The starting design was a helical minibinder of 74 residues that lay with its first and third helices against the helices of its target, a TIGR01841 family phasin from Pseudomonadota.

Target sequence: MDNELLKKWTDMNKTAMDAMKELGEINTAAMTRLTQRQMEMVNLYMESGAKQLQAMGEVKNVQDMVNVQSRLFAEMNEKLMENARQTIEILVDVKSELASWAEKGMEVANANLPNVAKK

Starting binder: SDDDEKAANDLSILYSLALAVMKAAKDGASDDELQSKIDDFLTEAKKAKKAHPTPQMEQYASNMVLAIILVVNA

Here is the predicted structure of the unmutated complex.
Amino acid sequence: MDNELLKKWTDMNKTAMDAMKELGEINTAAMTRLTQRQMEMVNLYMESGAKQLQAMGEVKNVQDMVNVQSRLFAEMNEKLMENARQTIEILVDVKSELASWAEKGMEVANANLPNVAKK
Amino acid sequence: SDDDEKAANDLSILYSLALAVMKAAKDGASDDELQSKIDDFLTEAKKAKKAHPTPQMEQYASNMVLAIILVVNA
Repeated sequence: MDNELLKKWTDMNKTAMDAMKELGEINTAAMTRLTQRQMEMVNLYMESGAKQLQAMGEVKNVQDMVNVQSRLFAEMNEKLMENARQTIEILVDVKSELASWAEKGMEVANANLPNVAKK
Repeated sequence: SDDDEKAANDLSILYSLALAVMKAAKDGASDDELQSKIDDFLTEAKKAKKAHPTPQMEQYASNMVLAIILVVNA
């Protein structure tokens, strides 16, 4: 058997396996970061509920209740928008990491893969 | 073994197809071209999972699907 062909075959399979490991790490880190954003939203809802209960103990009339609800909504909305901004940043970062993963893979694929998948 | 070698070959094919999808997305390919490449990947992933019904093959195919979704939709 041709030792050069066997070596190229082995290198191609190792390349694919290494790429799968790296991809798994990228995806796991992305999911961890996104889960943390989801947990922050839960914390924001719980914080808002606690503030709402504390404020209701001081309400004397309907106008006070409307004012408290408006203030608490504005505060929560600011935090939700910041959490959304951070979520978008994560997605942009992950897309960049996956693009780099794919670019590196295409460079290696041109060197090692058979002519099964042509342009 | 023979089974391990065949699984590695099928994995290398899936890898090449996933790279083609992601390159097409990066290059701004038409929706039709992108969908065609995604369909090619999904077809081969289904075959590989049937041929090699192992947790490892399932995990690799699922990770590539997730990466495709994140790149195409983000």

Binder helix 1 ran from target Trp9 and Asn13 across to target Trp101 and Met106, and its Lys26 formed a salt bridge with target Glu103. Helix 3 covered target Met17, Met20, Leu23, Asn27 and Leu98. All structures and mutational effects here were predicted computationally, and none was measured. Each round mutated the template, meaning the best binder up to that point.

## Round 1: p.Ala8Ser

Binder Ala8, in helix 1, rested against target Asn13. As long as p.Ala8Ser was included, the binder was predicted to underperform the template. The variant could not be placed reliably, so no contacts explain the loss, though serine's lower helix propensity may have contributed.

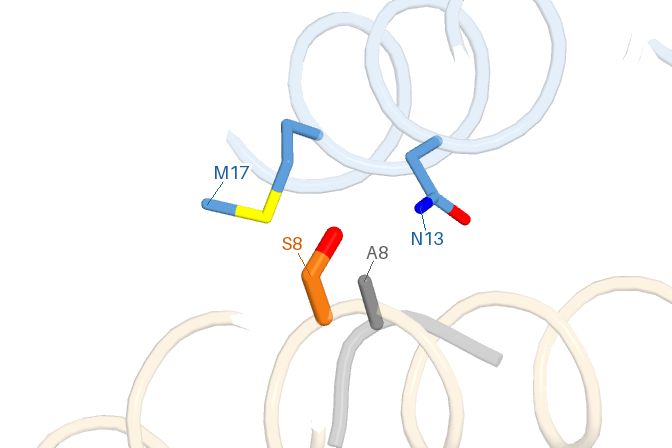
The p.Ala8Ser site beside target Asn13 and Met17, with the old side chain in gray, the new one in orange and target residues in blue. In every panel, a dashed line is a polar contact in that particular model; some don't hold up in repeat predictions, and the text doesn't count them.

## Round 2: p.Ser12Arg/p.Leu19Val

In helix 1, Ser12 hydrogen-bonded to target Asn13, and Leu19 lay over target Ala102, Gly105 and Met106. The pair amounted to a predicted downgrade to binding. No dependable binding mode emerged. Either a long, charged arginine or a shorter, β-branched valine could have been responsible, and neither was tested alone.

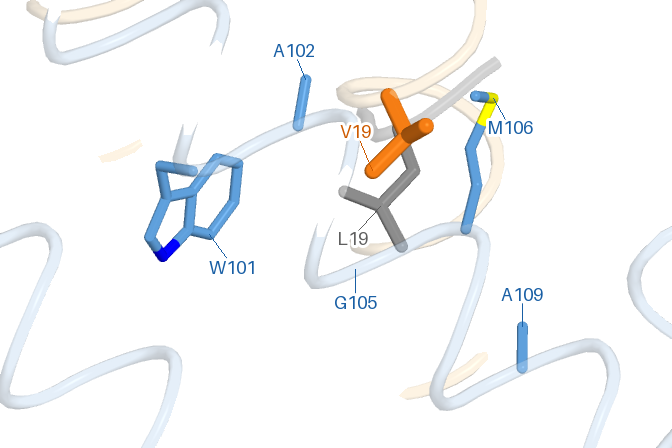
The p.Leu19Val site with target Trp101, Ala102, Gly105, Met106 and Ala109.

## Round 3: p.Ala74Trp

Ala74, in the loop at the binder's C terminus, only grazed target Lys95. With p.Ala74Trp engineered in, the target was expected to find the binder an essentially unchanged partner. The indole settled against target Lys95, but binder Leu11 lost target Met20, perhaps cancelling any gain. Alanine stayed.

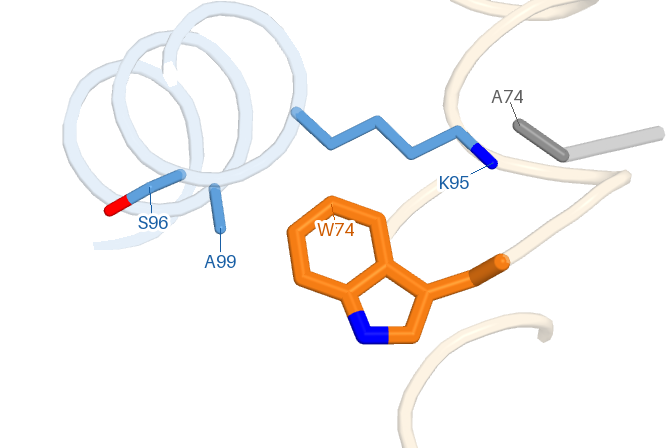
The p.Ala74Trp site with target Lys95, Ser96 and Ala99, the old binder superposed on the new pose.

## Round 4: p.Ser12Thr

The contribution of binder Ser12 was its hydrogen bond to target Asn13. For the p.Ser12Thr variant, the modelled interface bound better, and this became the template. Threonine kept the hydrogen bond and also packed against target Met12. Its extra methyl group probably supplied nonpolar contact without sacrificing the hydroxyl.

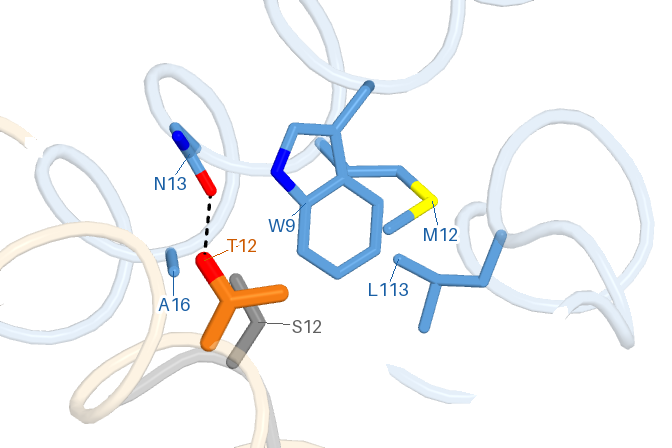
The p.Ser12Thr site with target Trp9, Met12, Asn13, Ala16 and Leu113.

## Round 5: p.Ala74Ser

The binder's terminal Ala74 still sat just within reach of target Lys95. The prediction for p.Ala74Ser was more or less unaltered binding, and the template stood. Serine made the same glancing contact, probably being too short to do more. The salt bridge from binder Lys26 to target Glu103 disappeared at no evident cost.

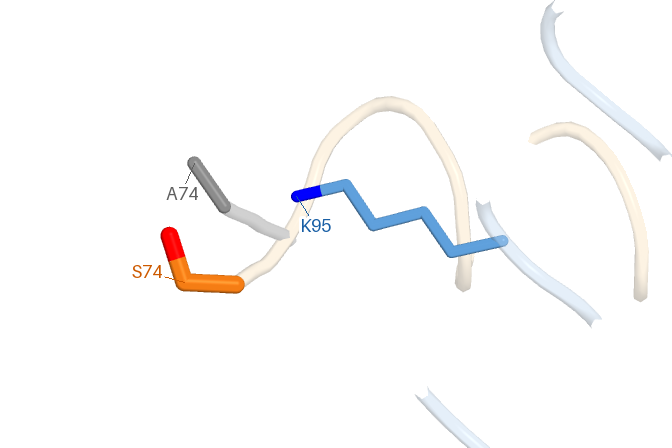
The p.Ala74Ser site beside target Lys95.

## Round 6: p.Leu19Ile

Binder Leu19 covered the patch formed by target Ala102, Gly105 and Met106. All told, the p.Leu19Ile variant was predicted to bind more weakly, and it was dropped. Isoleucine kept those neighbours and added target Trp101, so the contacts alone do not explain the result. Branching at the β-carbon may have suited the helix or this shallow surface less well.

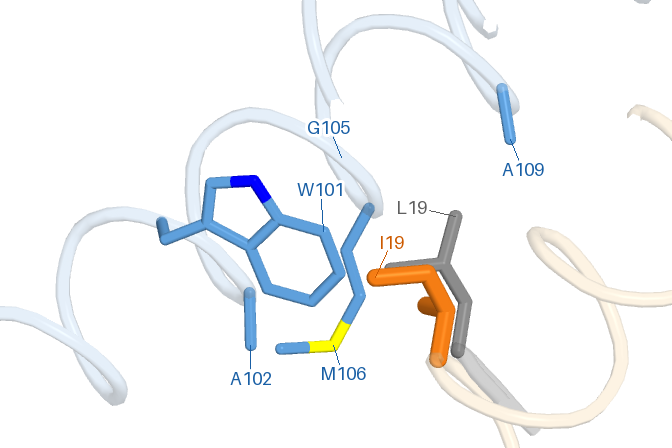
The p.Leu19Ile site with target Trp101, Ala102, Gly105, Met106 and Ala109.

## Round 7: p.Ile13Met

Ile13, in binder helix 1, had no persistent contact with the target. With p.Ile13Met included, the binder was expected to fall short of the template. Methionine found no lasting partner either, although binder Glu5 now met target Trp9. The interface offers no clear explanation, and the cost may have lain in the binder's own packing.

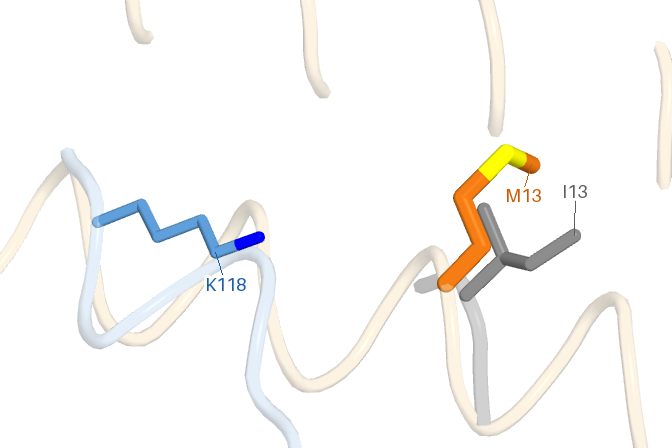
The p.Ile13Met site with target Lys118.

## Round 8: p.Leu66Phe/p.Ala74Val

In the template, Leu66 of helix 3 only brushed target Asn27, as Ala74 did target Lys95. Together the mutations were a computed upgrade to binding, and both were carried forward.

Phe66 spread over target Asn27, Ala30 and Met31. Val74 packed against target Leu91 and Lys95, with a backbone hydrogen bond to the lysine, and binder Leu70 gained target Val94. Larger nonpolar side chains seem to have filled out a loosely packed end of the interface, though the credit cannot be divided between them.

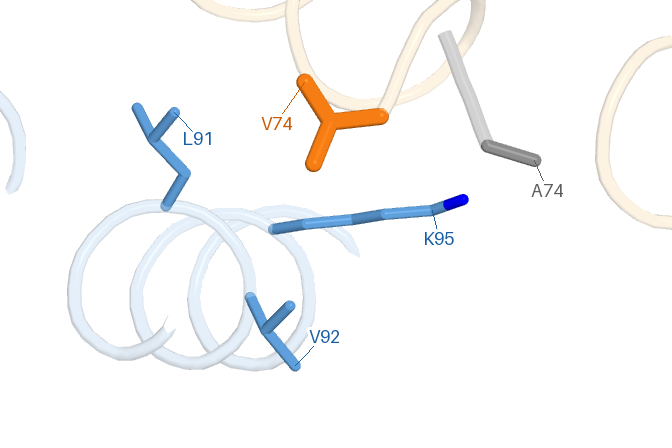
The p.Ala74Val site with target Leu91, Val92 and Lys95, the old binder superposed on the new pose.

## Round 9: p.Tyr15Phe

Tyr15, in binder helix 1, sat among target Ala16, Ala19, Met20, Trp101 and Leu113. Given p.Tyr15Phe, the target was predicted to find the binder a looser partner, so tyrosine stayed. Phenylalanine kept most of these neighbours and gained target Thr15, but lost Leu113. The hydroxyl's reach or polarity may have mattered, although no hydrogen bond to the target was evident.

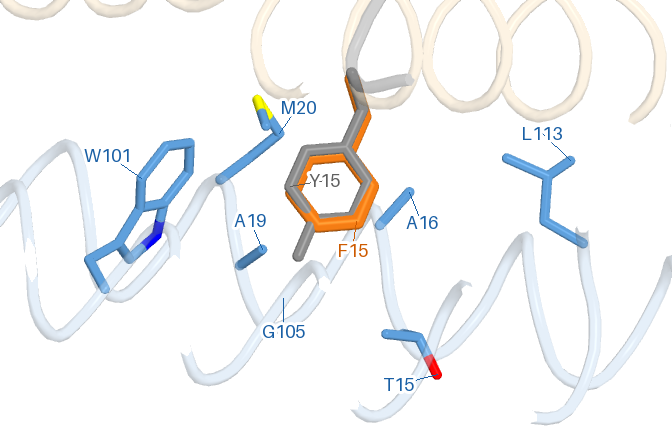
The p.Tyr15Phe site with target Thr15, Ala16, Ala19, Met20, Trp101 and Leu113.

## Round 10: p.Tyr60Arg

Tyr60, in binder helix 3, lay against target Met17 and Met20. For the p.Tyr60Arg variant, the computed interface bound worse, and the mutation was discarded. Arginine scarcely reached target Met17, and binder Leu11 lost target Met20. New packing of binder Thr12 on target Ala16 and binder Asn63 on target Asn27 did not compensate. Methionines pack well on aromatic rings, and a flexible, charged chain was probably a poor substitute.

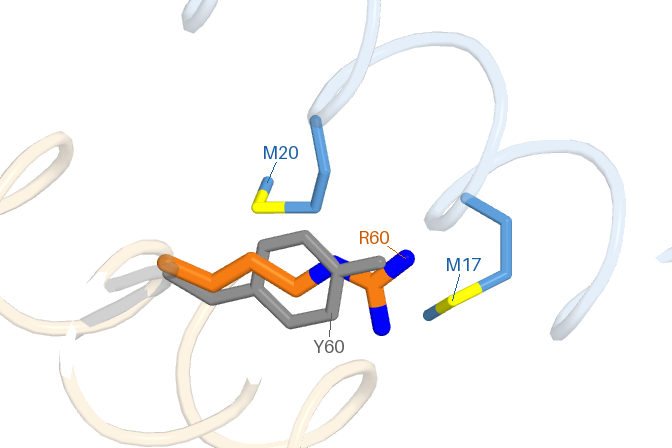
The p.Tyr60Arg site with target Met17 and Met20.

## Round 11: p.Thr12Trp

Binder Thr12 touched target Trp9 and Met12 and hydrogen-bonded to target Asn13. Modelling of p.Thr12Trp indicated roughly unaltered binding, and threonine was retained. Tryptophan covered target Met12, Thr15, Ala16 and Ala109, but neither it nor binder Asn9 now bonded to target Asn13, and binder Leu11 lost target Met17. Broader packing apparently balanced the lost polar contacts.

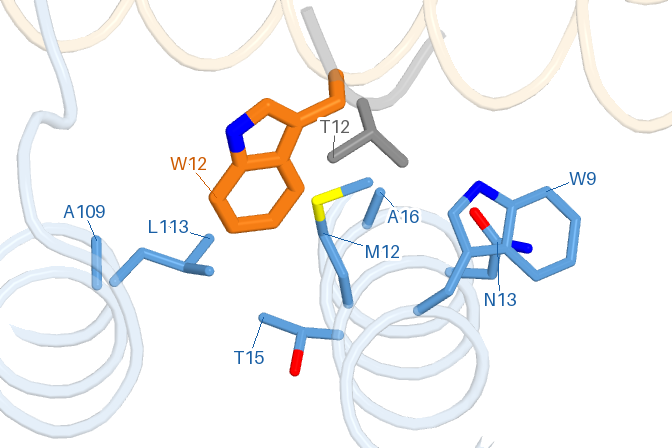
The p.Thr12Trp site with target Trp9, Met12, Asn13, Thr15, Ala16 and Ala109.

## Round 12: p.Tyr15Trp

Binder Tyr15 bridged from target Ala16, Ala19 and Met20 to target Trp101 and Leu113. Overall, the p.Tyr15Trp variant was predicted to bind about as strongly as the template, which was kept. The indole lost target Leu113 but added target Met12, Thr15 and Gly105, while binder Thr12 traded target Met12 for Ala16. The site seemed to accept another aromatic ring bearing a polar group, with some of the packing merely redistributed.

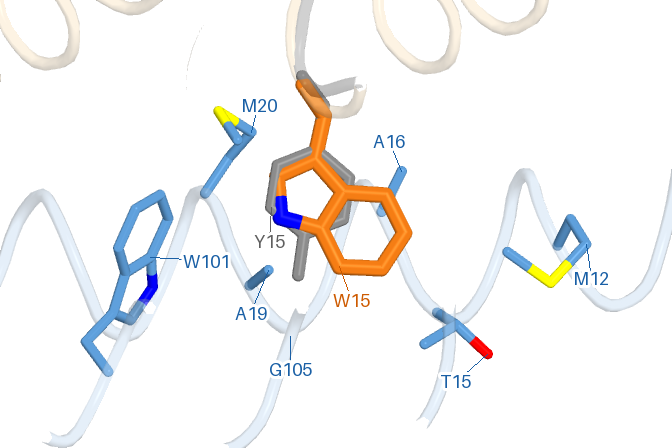
The p.Tyr15Trp site with target Met12, Thr15, Ala16, Ala19, Met20, Trp101 and Gly105.

## Round 13: p.Tyr15Arg

The surroundings of binder Tyr15 were largely nonpolar: target Ala16, Ala19, Met20, Trp101 and Leu113. As long as it carried p.Tyr15Arg, the binder was predicted to fall far below the template. Its position on the target was too uncertain to assign contacts. Removing the ring and putting a charge in this hydrophobic site was the likely cause.

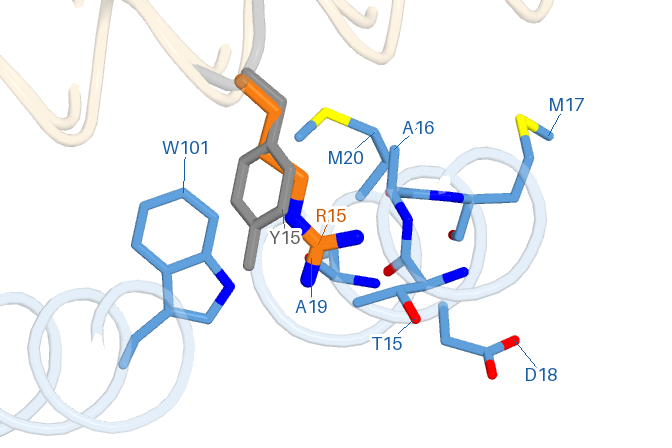
The p.Tyr15Arg variant superposed on the earlier design's pose, with target Thr15 through Met20 and Trp101.

## Round 14: p.Leu70Ile

Leu70, in binder helix 3, leaned on target Val94 and Leu98. The p.Leu70Ile mutation was a predicted upgrade to binding and entered the template. Isoleucine held both neighbours and added target Lys95, although binder Val74 lost its backbone hydrogen bond to that residue. The altered branching may have fitted better against the aliphatic part of the lysine.

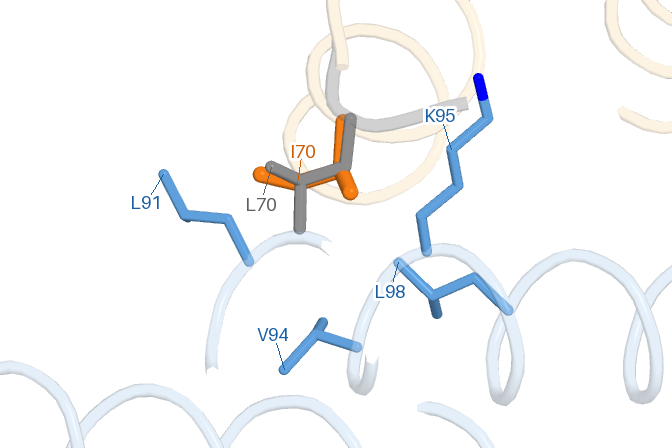
The p.Leu70Ile site with target Leu91, Val94, Lys95 and Leu98.

## Round 15: p.Met64Ala/p.Val74Tyr

Met64 of binder helix 3 contacted target Met20, and the terminal Val74 contacted target Leu91 and Lys95. With both mutations built in, the target was expected to find the binder a far looser partner, and neither was kept.

Ala64 only skimmed target Met20 and Leu23, while Tyr74 lay on target Leu91 and made a backbone hydrogen bond to Lys95. Contacts shifted widely: binder Leu19 gained target Trp101, for example, but binder Tyr60 lost target Met17 and Lys26 lost its salt bridge. A cavity left by the methionine is a plausible cause, though the tyrosine cannot be excluded.

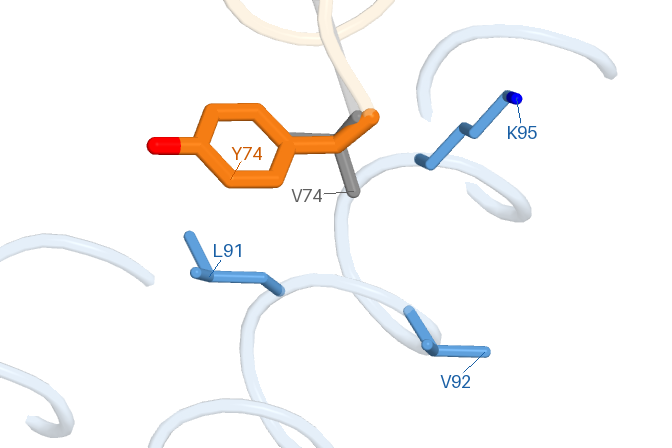
The p.Val74Tyr site with target Leu91, Val92 and Lys95.

## Round 16: p.Leu19Lys

Binder Leu19 provided nonpolar cover for target Ala102, Gly105 and Met106. The calculation for p.Leu19Lys gave severely impaired binding, and leucine stayed. Lysine touched target Ala102 and Ala109 and hydrogen-bonded to the backbone of target Lys104 and Gly105, but left Met106. Binder Leu11 and Thr12 also lost target Met20 and Trp9, respectively. The new bonds probably could not repay the lost packing and the cost of desolvating a charge.

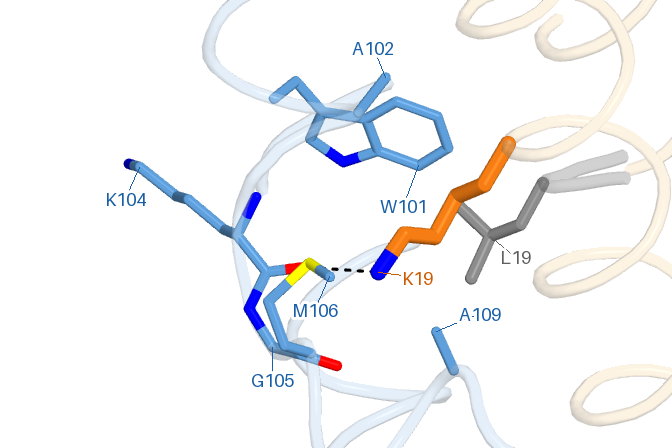
The p.Leu19Lys site with target Ala102, Lys104, Gly105, Met106 and Ala109.

## Round 17: p.Asn63Asp

Asn63, in binder helix 3, rested on target Leu23 and made backbone and side-chain hydrogen bonds to target Asn27. On balance, the p.Asn63Asp variant was predicted to bind much like the template, and it was not adopted. Aspartate reproduced these contacts, presumably because it has a similar shape and can still accept a hydrogen bond from the target's amide.

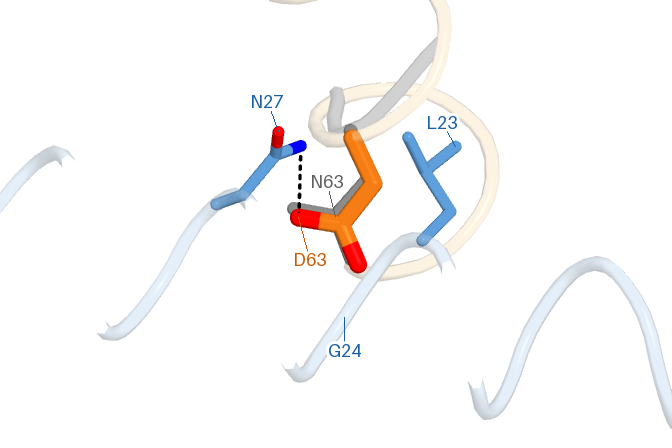
The p.Asn63Asp site with target Leu23, Gly24 and Asn27.

## Round 18: p.Leu11Ile

Leu11, in binder helix 1, packed against target Met17 and Met20. With p.Leu11Ile included, the binder was expected to track the template closely, and leucine remained. Isoleucine met both methionines, suggesting that either aliphatic shape served. Additions elsewhere, including a hydrogen bond from binder Asn9 to target Trp9, brought no clear benefit.

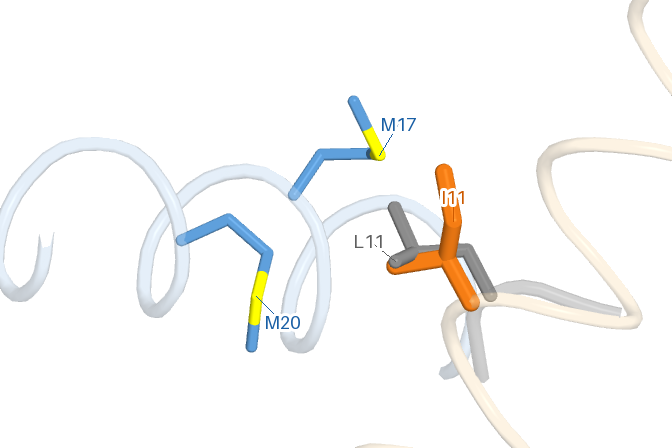
The p.Leu11Ile site with target Met17 and Met20.

## The final design

The best design was the template from round 14, p.Ser12Thr/p.Leu66Phe/p.Leu70Ile/p.Ala74Val. Its interface was modelled with confidence, and it was predicted to bind far better than the starting design.

Final binder: SDDDEKAANDLTILYSLALAVMKAAKDGASDDELQSKIDDFLTEAKKAKKAHPTPQMEQYASNMVFAIIIVVNV

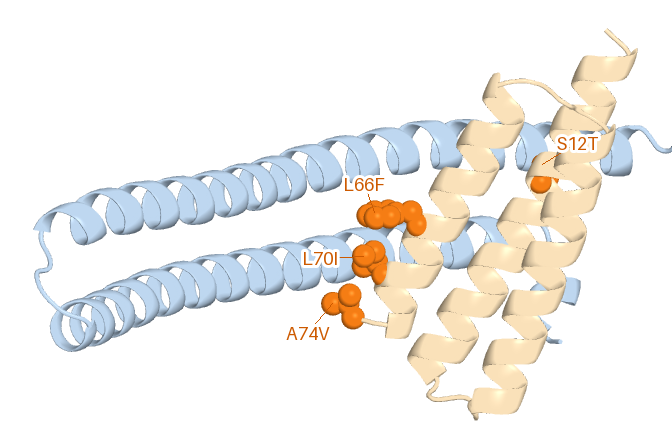
The whole final complex, with the target in pale blue, the binder in pale orange and the side chains that differ from the start as orange spheres.

## What this target wants

The predictions favored a mostly hydrophobic binder face, with hydrogen bonds to target Asn13 and Asn27. On helix 1, they preferred tyrosine or tryptophan at position 15, between target Met20 and Trp101, and leucine at 19, over target Ala102, Gly105 and Met106. At binder position 12, threonine surpassed serine and tryptophan did about as well as threonine, while position 11 took leucine or isoleucine.

On helix 3, the favored binder kept Tyr60 and Met64 against the target's methionines, although Met64 was never changed alone. Position 63 accepted asparagine or aspartate, and isoleucine was preferred to leucine at 70. Phe66 and Val74 helped as a pair, whereas tryptophan or serine alone at 74 made little difference.

The predictions argued against positive charge at the nonpolar contacts of binder positions 15, 19 and 60, most strongly at the first two. They also disfavored serine at 8, methionine at 13, and alanine at 64 combined with tyrosine at 74. Even phenylalanine at 15 and isoleucine at 19 lowered predicted binding, so those sites appeared to need a particular fit as well as hydrophobicity.